Target, a hemerythrin-like metal-binding protein from Desulfuromonadales: MSLMEWDGTYSIGIKELDDHHQHLFMLINRAFDGYNRGMGDAAVKKLLDELLEYATYHFSAEEMRMGEDAYPGIEEHYRQHKLFVNKVAELMELYKAVGSSILTSTLMFMNTWLTRHILQHDREYARYCLEQPTAPKRPTATA

Starting binder, a nanobody (VHH): DVQLVESGGGLVQPGGSLRLSCAASESIFSSNAMAWYRQGPGEQRELVAVILRGGETLYADSVKGRFTISRDNAKNMVYLLMSNLRPEDTAVYYCNRLYGDPWGQGTQVTVSS

Co-folded model of the target and the binder:
């Protein structure tokens, strides 16, 4: 069961970030499938927590790359990432008061937001990378 | 919530090592990727290292191969082992969950001959 199937139209052309995006879609689909198969609210919430954790990891990798590339849109990306994280946290806190329906709402919000962010903002960053003359950026401190 | 306590900083010579520790409240720690940041004099705070609950890590290029982030999920602790320290590593070091507020007081690391 899949809420969203990955295909080439979601690729932005940066392999590390595309791999992260595919993993995010996989986590979304696992949460959706678990909900539909009646895994119970605690298990679904745990999958949503995993999804949020991975999203923040992905955002951090993006921002590190944007900083290395001197991407002028990095501050707006950070702002959007923080708003997303804060919104999901707010929705998950409502679970205590609203009950299990908030879990589905949170999943749908995350799916819609991440898909839009990838197709619009992450793609814009990837376009910037293709248009820049390349200076050496190899990490010199990696062992 | 101000339940982040960084420790382990100090004065060290270039090439030396330090191990930083961070005690975090369970509410900050238990469902989150944790990170170390640093802020040098007159600089913006920058992300240094990230660790997921499952142990996967990410490092800034400036510290790869020299710094190791780790976490102890049972104790709600995060660590940063810093080796081959350089003067440019001089900063106040902070831990937090990613995109978290508020911040702890940090721990000062000074690398000077």
């Amino acid at each position: 069961m899949s809420l969203m199937e990955w295909d080439g139209t979601y690729s932005i052309g940066i392999k590390e970030l595309d791999d992260h995006h595919q993993h995010l879609f996989m986590l979304i689909n696992r949460a959706f499938d678990g909900y539909n198969r009646g895994m119970g609210d605690a298990a679904v919430k745990k999958l949503l927590d995993e999804l949020l954790e991975y999203a923040t990891y992905h955002f951090s990798a993006e921002e590190m790359r944007m900083g290395e590339d001197a991407y002028p849109g990095i501050e707006e990306h950070y702002r959007q990432h923080k708003l997303f994280v804060n919104k999901v946290a707010e929705l998950m806190e409502l679970y205590k008061a609203v009950g299990s329906s908030i879990l589905t709402s949170t999943l749908m919000f995350m799916n819609t937001w991440l898909t839009r962010h990838i197709l619009q903002h992450d793609r814009e960053y990837a376009r910037y990378c293709l248009e820049q003359p390349t200076a050496p950026k190899r990490p010199t401190a990696t062992a | 919530d101000v339940q982040l306590v960084e420790s382990g900083g100090g004065l060290v010579q270039p090439g030396g090592s330090l191990r930083l520790s961070c005690a975090a409240s369970e509410s900050i720690f238990s469902s989150n990727a944790m990170a170390w940041y640093r802020q040098g004099p007159g600089e913006q705070r920058e992300l240094v290292a990230v660790i997921l609950r499952g142990g996967e890590t990410l490092y800034a290029d400036s510290v790869k191969g020299r710094f190791t982030i780790s976490r102890d999920n049972a104790k709600n602790m995060v660590y940063l082992l810093m080796s081959n320290l350089r003067p440019e590593d001089t900063a106040v070091y902070y831990c937090n969950r990613l995109y978290g507020d508020p911040w702890g007081q940090g721990t000062q690391v000074t690398v000077s001959s």

The site lay on a helical face of the target. Residues are numbered sequentially along each chain, not by an antibody scheme. In the starting design, the binder's CDR2 loop covered target E53, Y57, S60, A61 and M64, while its CDR3 loop met target T56, F59, E63, Y78, H81, K82 and V85. From the binder's framework, L47 rested on target S60 and M64, and D61 lay against the similarly charged target E68.

All structures and outcomes were computed, not measured, with each design judged at its predicted interface. Every variant was built on the best design so far, the incumbent, and compared with it.

## Variant 1: Y99->Q

The CDR3 swap Y99->Q ranked far lower than the starting design. The tyrosine had nestled among target T56, F59, E63, Y78, H81, K82 and V85 and formed a hydrogen bond with E63. With glutamine, the binder could not be placed reliably. Much of this pocket is aromatic or aliphatic, so a flexible polar amide was probably a poor substitute for the ring. Y99 was retained.

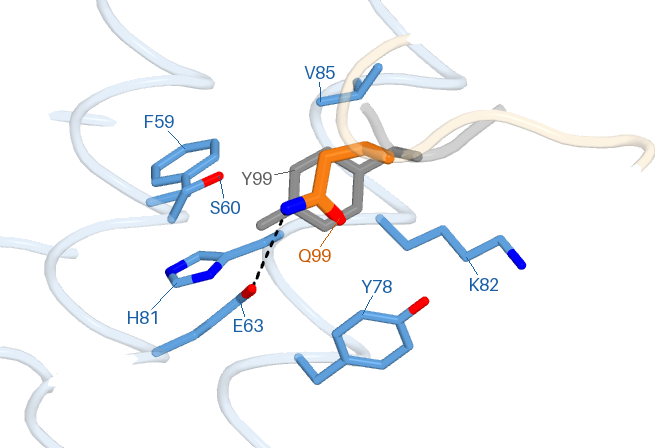
Binder Y99->Q among target F59, E63, Y78, H81, K82 and V85, with the old side chain in gray, the new one in orange and target residues in blue. The close-ups each come from a single predicted structure, whose polar contacts are dashed; the discussion ignores those that don't recur across predictions.

## Variant 2: L52->R + E56->M

The CDR2 pair L52->R + E56->M scored above the starting design. Leucine 52 had touched target E53 and Y57; arginine kept those contacts, reached target Y54 and formed a salt bridge with E53. At binder position 56, methionine gave up glutamate's hydrogen bond to target Y57 but still lay against that residue. Binder A33 also came into contact with target E53, and binder L98 with target S60.

Adding a positive charge and removing a negative one plausibly suited this acidic patch, although the gain could not be assigned to either swap alone. Both were carried forward.

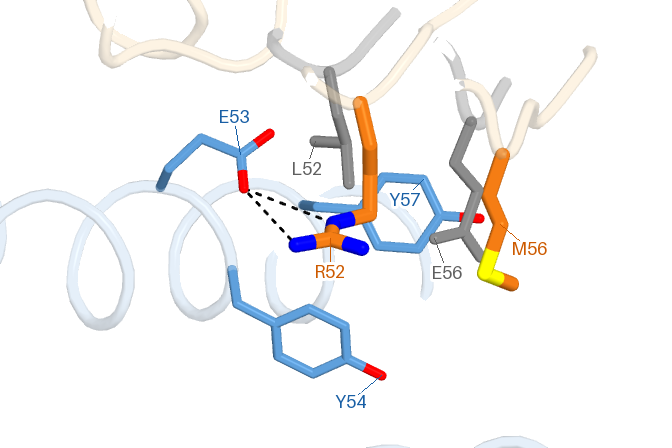
Binder L52->R + E56->M beside target E53, Y54 and Y57.

## Variant 3: R52->L + Y99->V

Combining R52->L + Y99->V put the design far below the incumbent. The swaps removed the CDR2 arginine that paired with target E53 and the CDR3 ring that sat against target F59, Y78 and H81. No dependable binding pose emerged. Valine may have been too short for the tyrosine's pocket, but its effect could not be separated from the loss of arginine. Neither swap was kept.

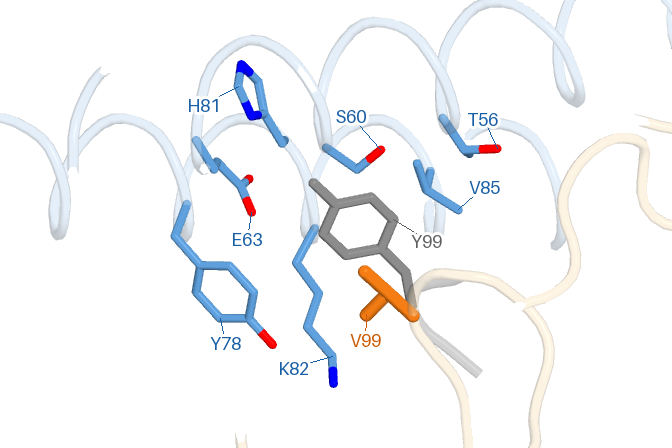
Binder Y99->V near target T56, E63, Y78, H81, K82 and V85, with the variant superimposed on the incumbent's pose.

## Variant 4: Y59->F

With Y59->F in CDR2, the design ranked lower. Tyrosine and phenylalanine both only grazed target M64, while elsewhere binder A33 lost its contact with target E53. The local contacts did not explain the decline, though removing the hydroxyl may have altered how the binder sat. The incumbent stood.

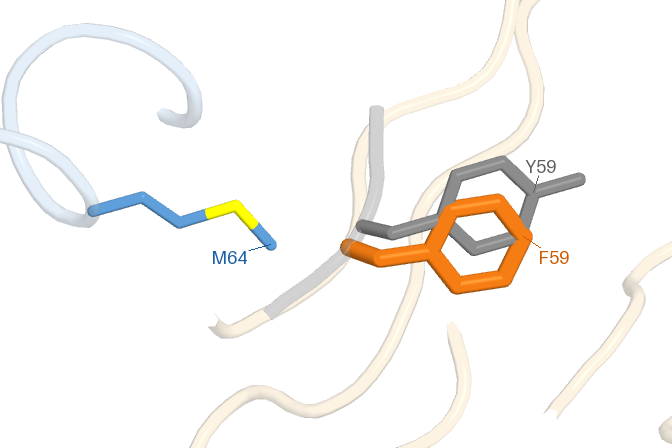
Binder Y59->F next to target M64.

## Variant 5: D101->P

The CDR3 swap D101->P scored far below the incumbent. Aspartate had formed a salt bridge with target K82, and the proline variant gave no trustworthy model of the complex. Proline both removes the charge and restricts the backbone, so the lost ion pair, a distorted loop or both could have been responsible. D101 stayed.

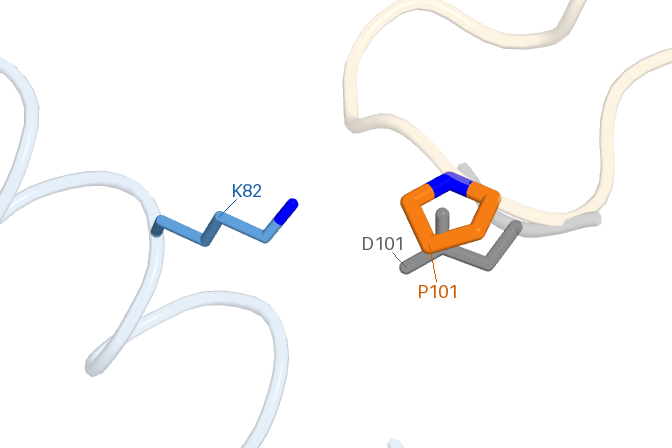
Binder D101->P and target K82, with the variant overlaid on the incumbent's pose.

## Variant 6: N32->R + Y99->W

Together, N32->R + Y99->W ranked far lower. In CDR1, asparagine 32 had brushed target E53, whereas arginine lay against target V85. In CDR3, tryptophan kept most of the tyrosine's neighbors but lost the contact with target F59 and the hydrogen bond to target E63. Binder A33 and L98 also parted from target E53 and S60, respectively. The larger side chains may have shifted the binder on the helices, though neither was tested alone. Both were discarded.

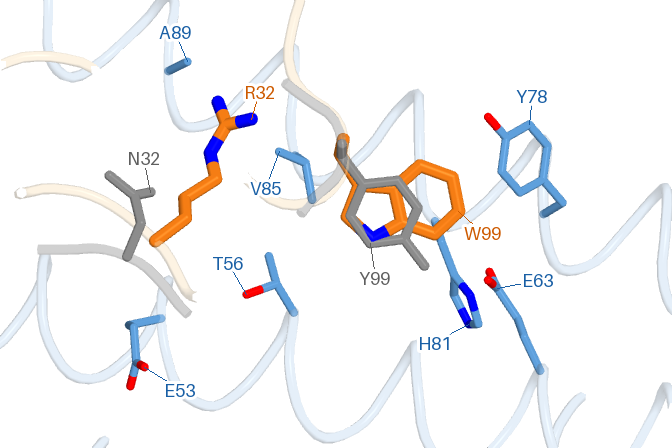
Binder N32->R + Y99->W with target E53, T56, E63, Y78, H81 and V85.

## Variant 7: M56->V

The CDR2 swap M56->V ranked higher than the incumbent. Valine rested on target Y57 as methionine had, so the contacts offered no clear explanation. A short, branched side chain has less freedom to lose on binding and may have supplied the same nonpolar contact at lower cost. The new incumbent carried R52 and V56.

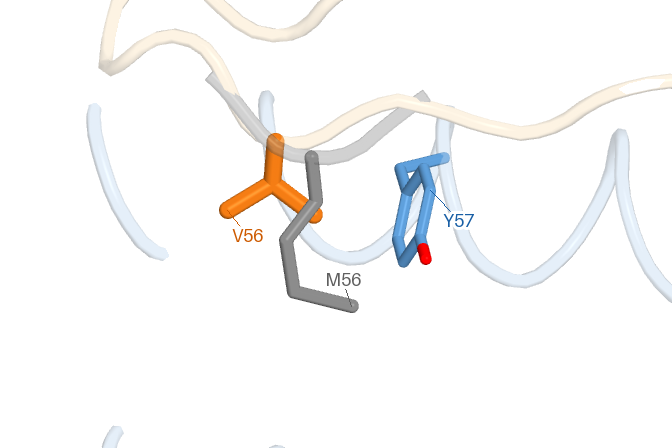
Binder M56->V against target Y57.

## Variant 8: L98->R

With L98->R in CDR3, the design scored above the incumbent. Leucine had leaned on target T56 and S60. Arginine kept the T56 contact, made a hydrogen bond to S60 and formed a salt bridge with target E63. Binder L58 picked up contact with target S60, while binder Y99 lost hydrogen bonds to the backbone of target S60 and from its own backbone to target K82.

A long side chain ending in a guanidinium group appeared to suit these hydroxyl and carboxylate neighbors better than leucine did. R98 joined R52 and V56 in the incumbent.

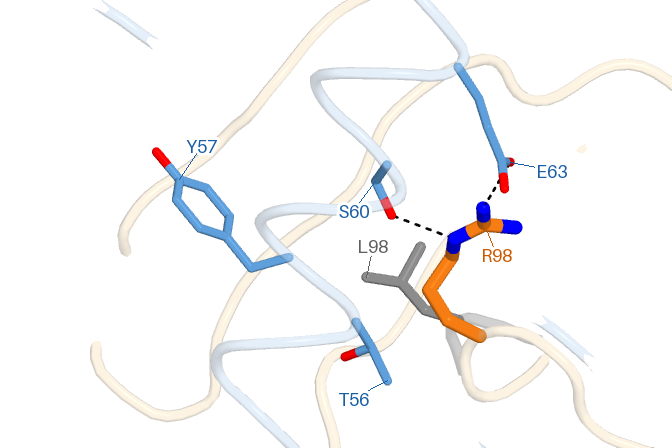
Binder L98->R among target T56, Y57, S60 and E63.

## Variant 9: R98->K

The swap R98->K ranked far lower. Lysine reproduced arginine's contact with target T56, its hydrogen bond to S60 and its salt bridge with E63, and it also pressed against S60. The only contact lost was in CDR2, between binder V56 and target Y57, which hardly explained so large a drop. Positive charge alone was evidently insufficient at binder position 98, and arginine's reach or flat tip may have mattered. R98 was retained.

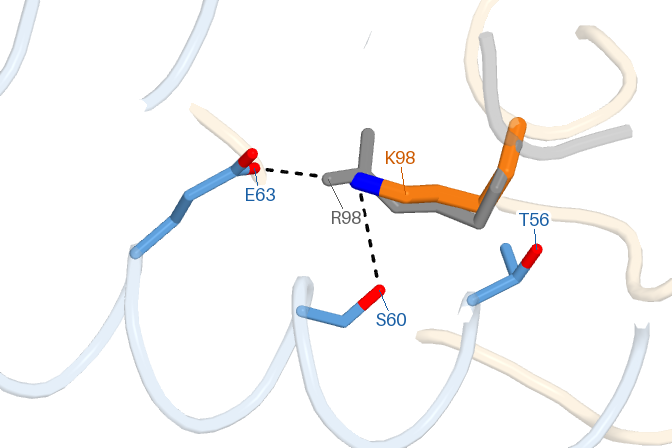
Binder R98->K beside target T56, S60 and E63.

## Variant 10: V50->L + Y99->D

The pair V50->L + Y99->D scored far below the incumbent. Valine 50 in CDR2 had made only glancing contact with target S60 and M64, while binder Y99 had filled its pocket. The variant's position on the target was too uncertain to assign new contacts. A short, charged aspartate would probably fare badly among nonpolar residues and near target E63, in keeping with the glutamine result, but leucine 50 may also have contributed. Neither swap was adopted.

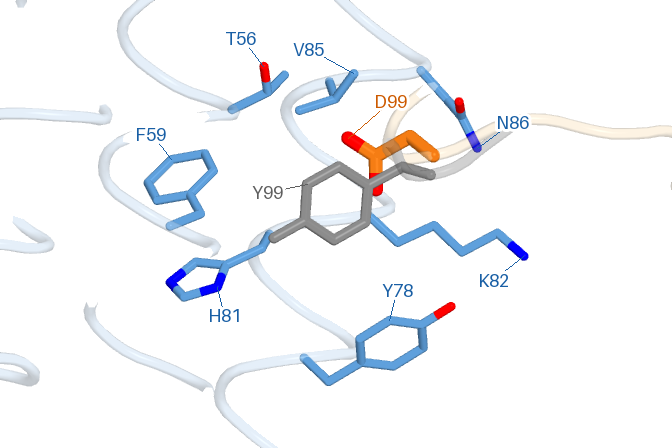
Binder Y99->D among target T56, F59, Y78, H81, K82 and V85, with the variant placed in the incumbent's pose.

## Variant 11: R52->K

On its own, R52->K in CDR2 ranked far lower. Lysine still touched target E53 and Y57 but lost the salt bridge with E53 and the contact with target Y54. Because the charge was unchanged, the result pointed to arginine's geometry: its longer, broader end could apparently pair with the carboxylate while lying against the tyrosines. The incumbent kept R52.

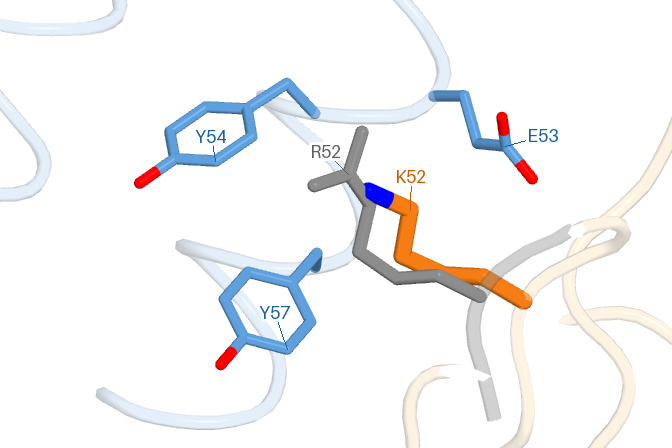
Binder R52->K with target E53, Y54 and Y57.

## Variant 12: R52->K + L58->I

The CDR2 combination R52->K + L58->I also scored far below the incumbent. Lysine now touched only target E53, without a salt bridge. Leucine 58 had spanned target Y57, S60, A61 and M64, whereas isoleucine reached only Y57 and M64. Binder R53 lost its backbone hydrogen bond to target E53, and binder Y99 drew away from target T56. Since the lysine swap alone had caused a large drop, the cost of isoleucine remained uncertain. Both swaps were set aside.

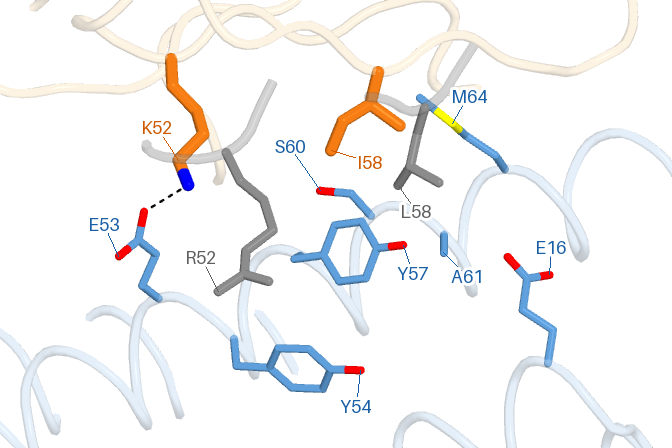
Binder R52->K + L58->I alongside target E53, Y54, Y57, S60, A61 and M64.

## Variant 13: Y99->L

With Y99->L in CDR3, the design ranked about level with the incumbent. Leucine kept the contacts with target F59, Y78, H81, K82 and V85 but gave up those with T56 and E63, including the hydrogen bond. The backbones of binder L99 and G100 gained hydrogen bonds to target K82, and binder R98 shifted its packing from target T56 to S60.

Neither an aromatic ring nor its hydroxyl was therefore essential here. A nonpolar side chain of suitable size seemed sufficient, perhaps helped by the new backbone bonds. With no clear gain, Y99 stayed.

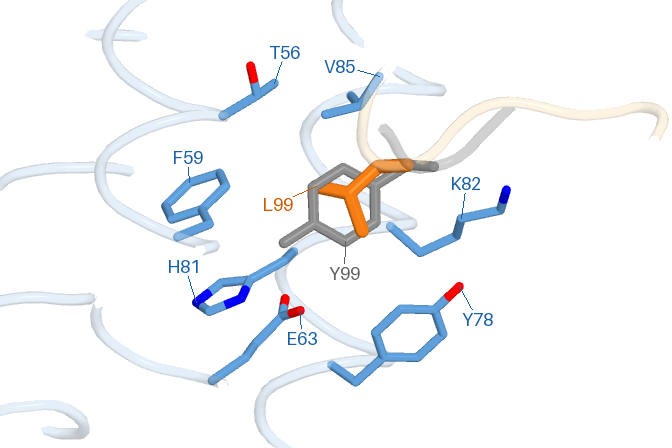
Binder Y99->L among target T56, F59, E63, Y78, H81, K82 and V85.

## Variant 14: V50->P + V56->K

The CDR2 swaps V50->P + V56->K ranked far lower. Proline sat more closely on target S60 and M64 than valine had, and lysine preserved the contact with target Y57, while binder R98 lost its contact with target T56. These small changes did not account for the drop. Proline may have strained the backbone, or lysine may have been a poor replacement for a compact nonpolar group. The incumbent kept both valines.

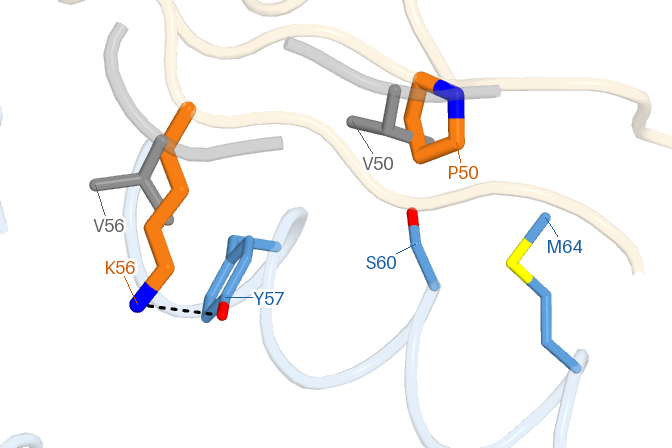
Binder V50->P + V56->K near target Y57, S60 and M64.

## Variant 15: R98->N

The CDR3 swap R98->N scored below the incumbent. Asparagine kept the contact with target T56 and the hydrogen bond to target S60, and added a hydrogen bond to the T56 backbone. Binder Y99 regained its backbone hydrogen bond to target K82. These additions apparently did not make up for the lost salt bridge with target E63, although lysine had kept that bridge and fared worse still. R98 remained.

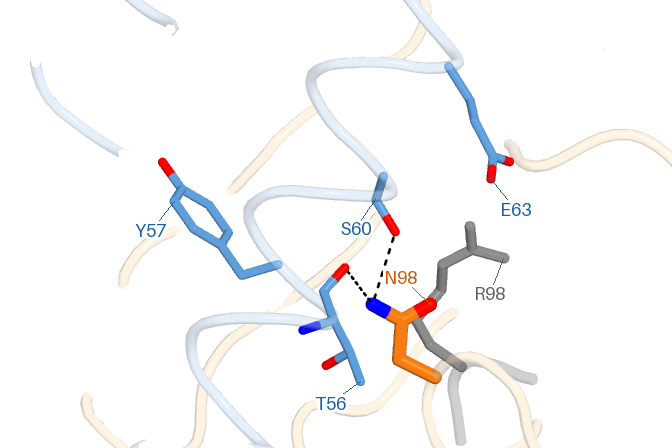
Binder R98->N beside target T56, Y57, S60 and E63.

## Variant 16: R53->N

The CDR2 swap R53->N left the ranking essentially unchanged. Both residues bonded to target E53 through the binder's backbone, which probably explained the tolerance for a different side chain. Binder R98 lost its contact with target T56 at no evident cost. The incumbent was retained.

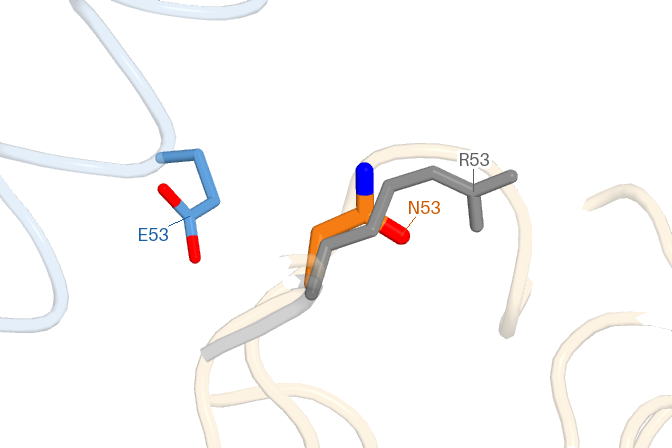
Binder R53->N next to target E53.

## Final design

The best design was variant 8, which ranked far higher than the start and differed from it by L52->R + E56->V + L98->R. Its interface was predicted with confidence.

Final sequence: DVQLVESGGGLVQPGGSLRLSCAASESIFSSNAMAWYRQGPGEQRELVAVIRRGGVTLYADSVKGRFTISRDNAKNMVYLLMSNLRPEDTAVYYCNRRYGDPWGQGTQVTVSS

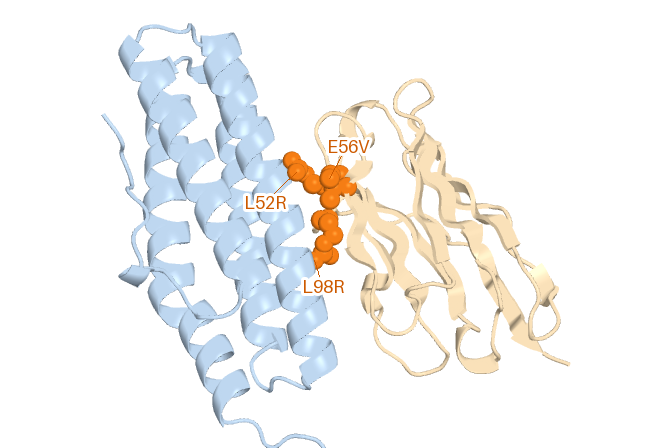
The whole final complex, with the target in pale blue, the binder in pale orange and side chains that differ from the start as orange spheres.

## What the target wants from a binder

The predictions favored arginine at binder positions 52 and 98, each facing a target glutamate. R52 paired with target E53 beside Y54 and Y57, and R98 paired with target E63 while bonding to S60. Binder position 99 was best served by tyrosine or leucine in the pocket formed by target F59, Y78, H81, K82 and V85. Around these positions, the favored design placed a compact valine at 56 against target Y57, leucine at 58 across target Y57, S60, A61 and M64, and aspartate at 101 opposite target K82. Binder position 53 worked through its backbone and accepted asparagine.

The predictions disfavored lysine at binder position 52 or 98, asparagine at 98, glutamine at 99, proline at 101 and phenylalanine at 59. Valine, aspartate and tryptophan at 99, and proline at 50, appeared only in paired swaps that ranked far lower, so the case against each was less direct. Overall, predicted binding depended on side-chain shape as well as charge, and even conservative swaps could be costly.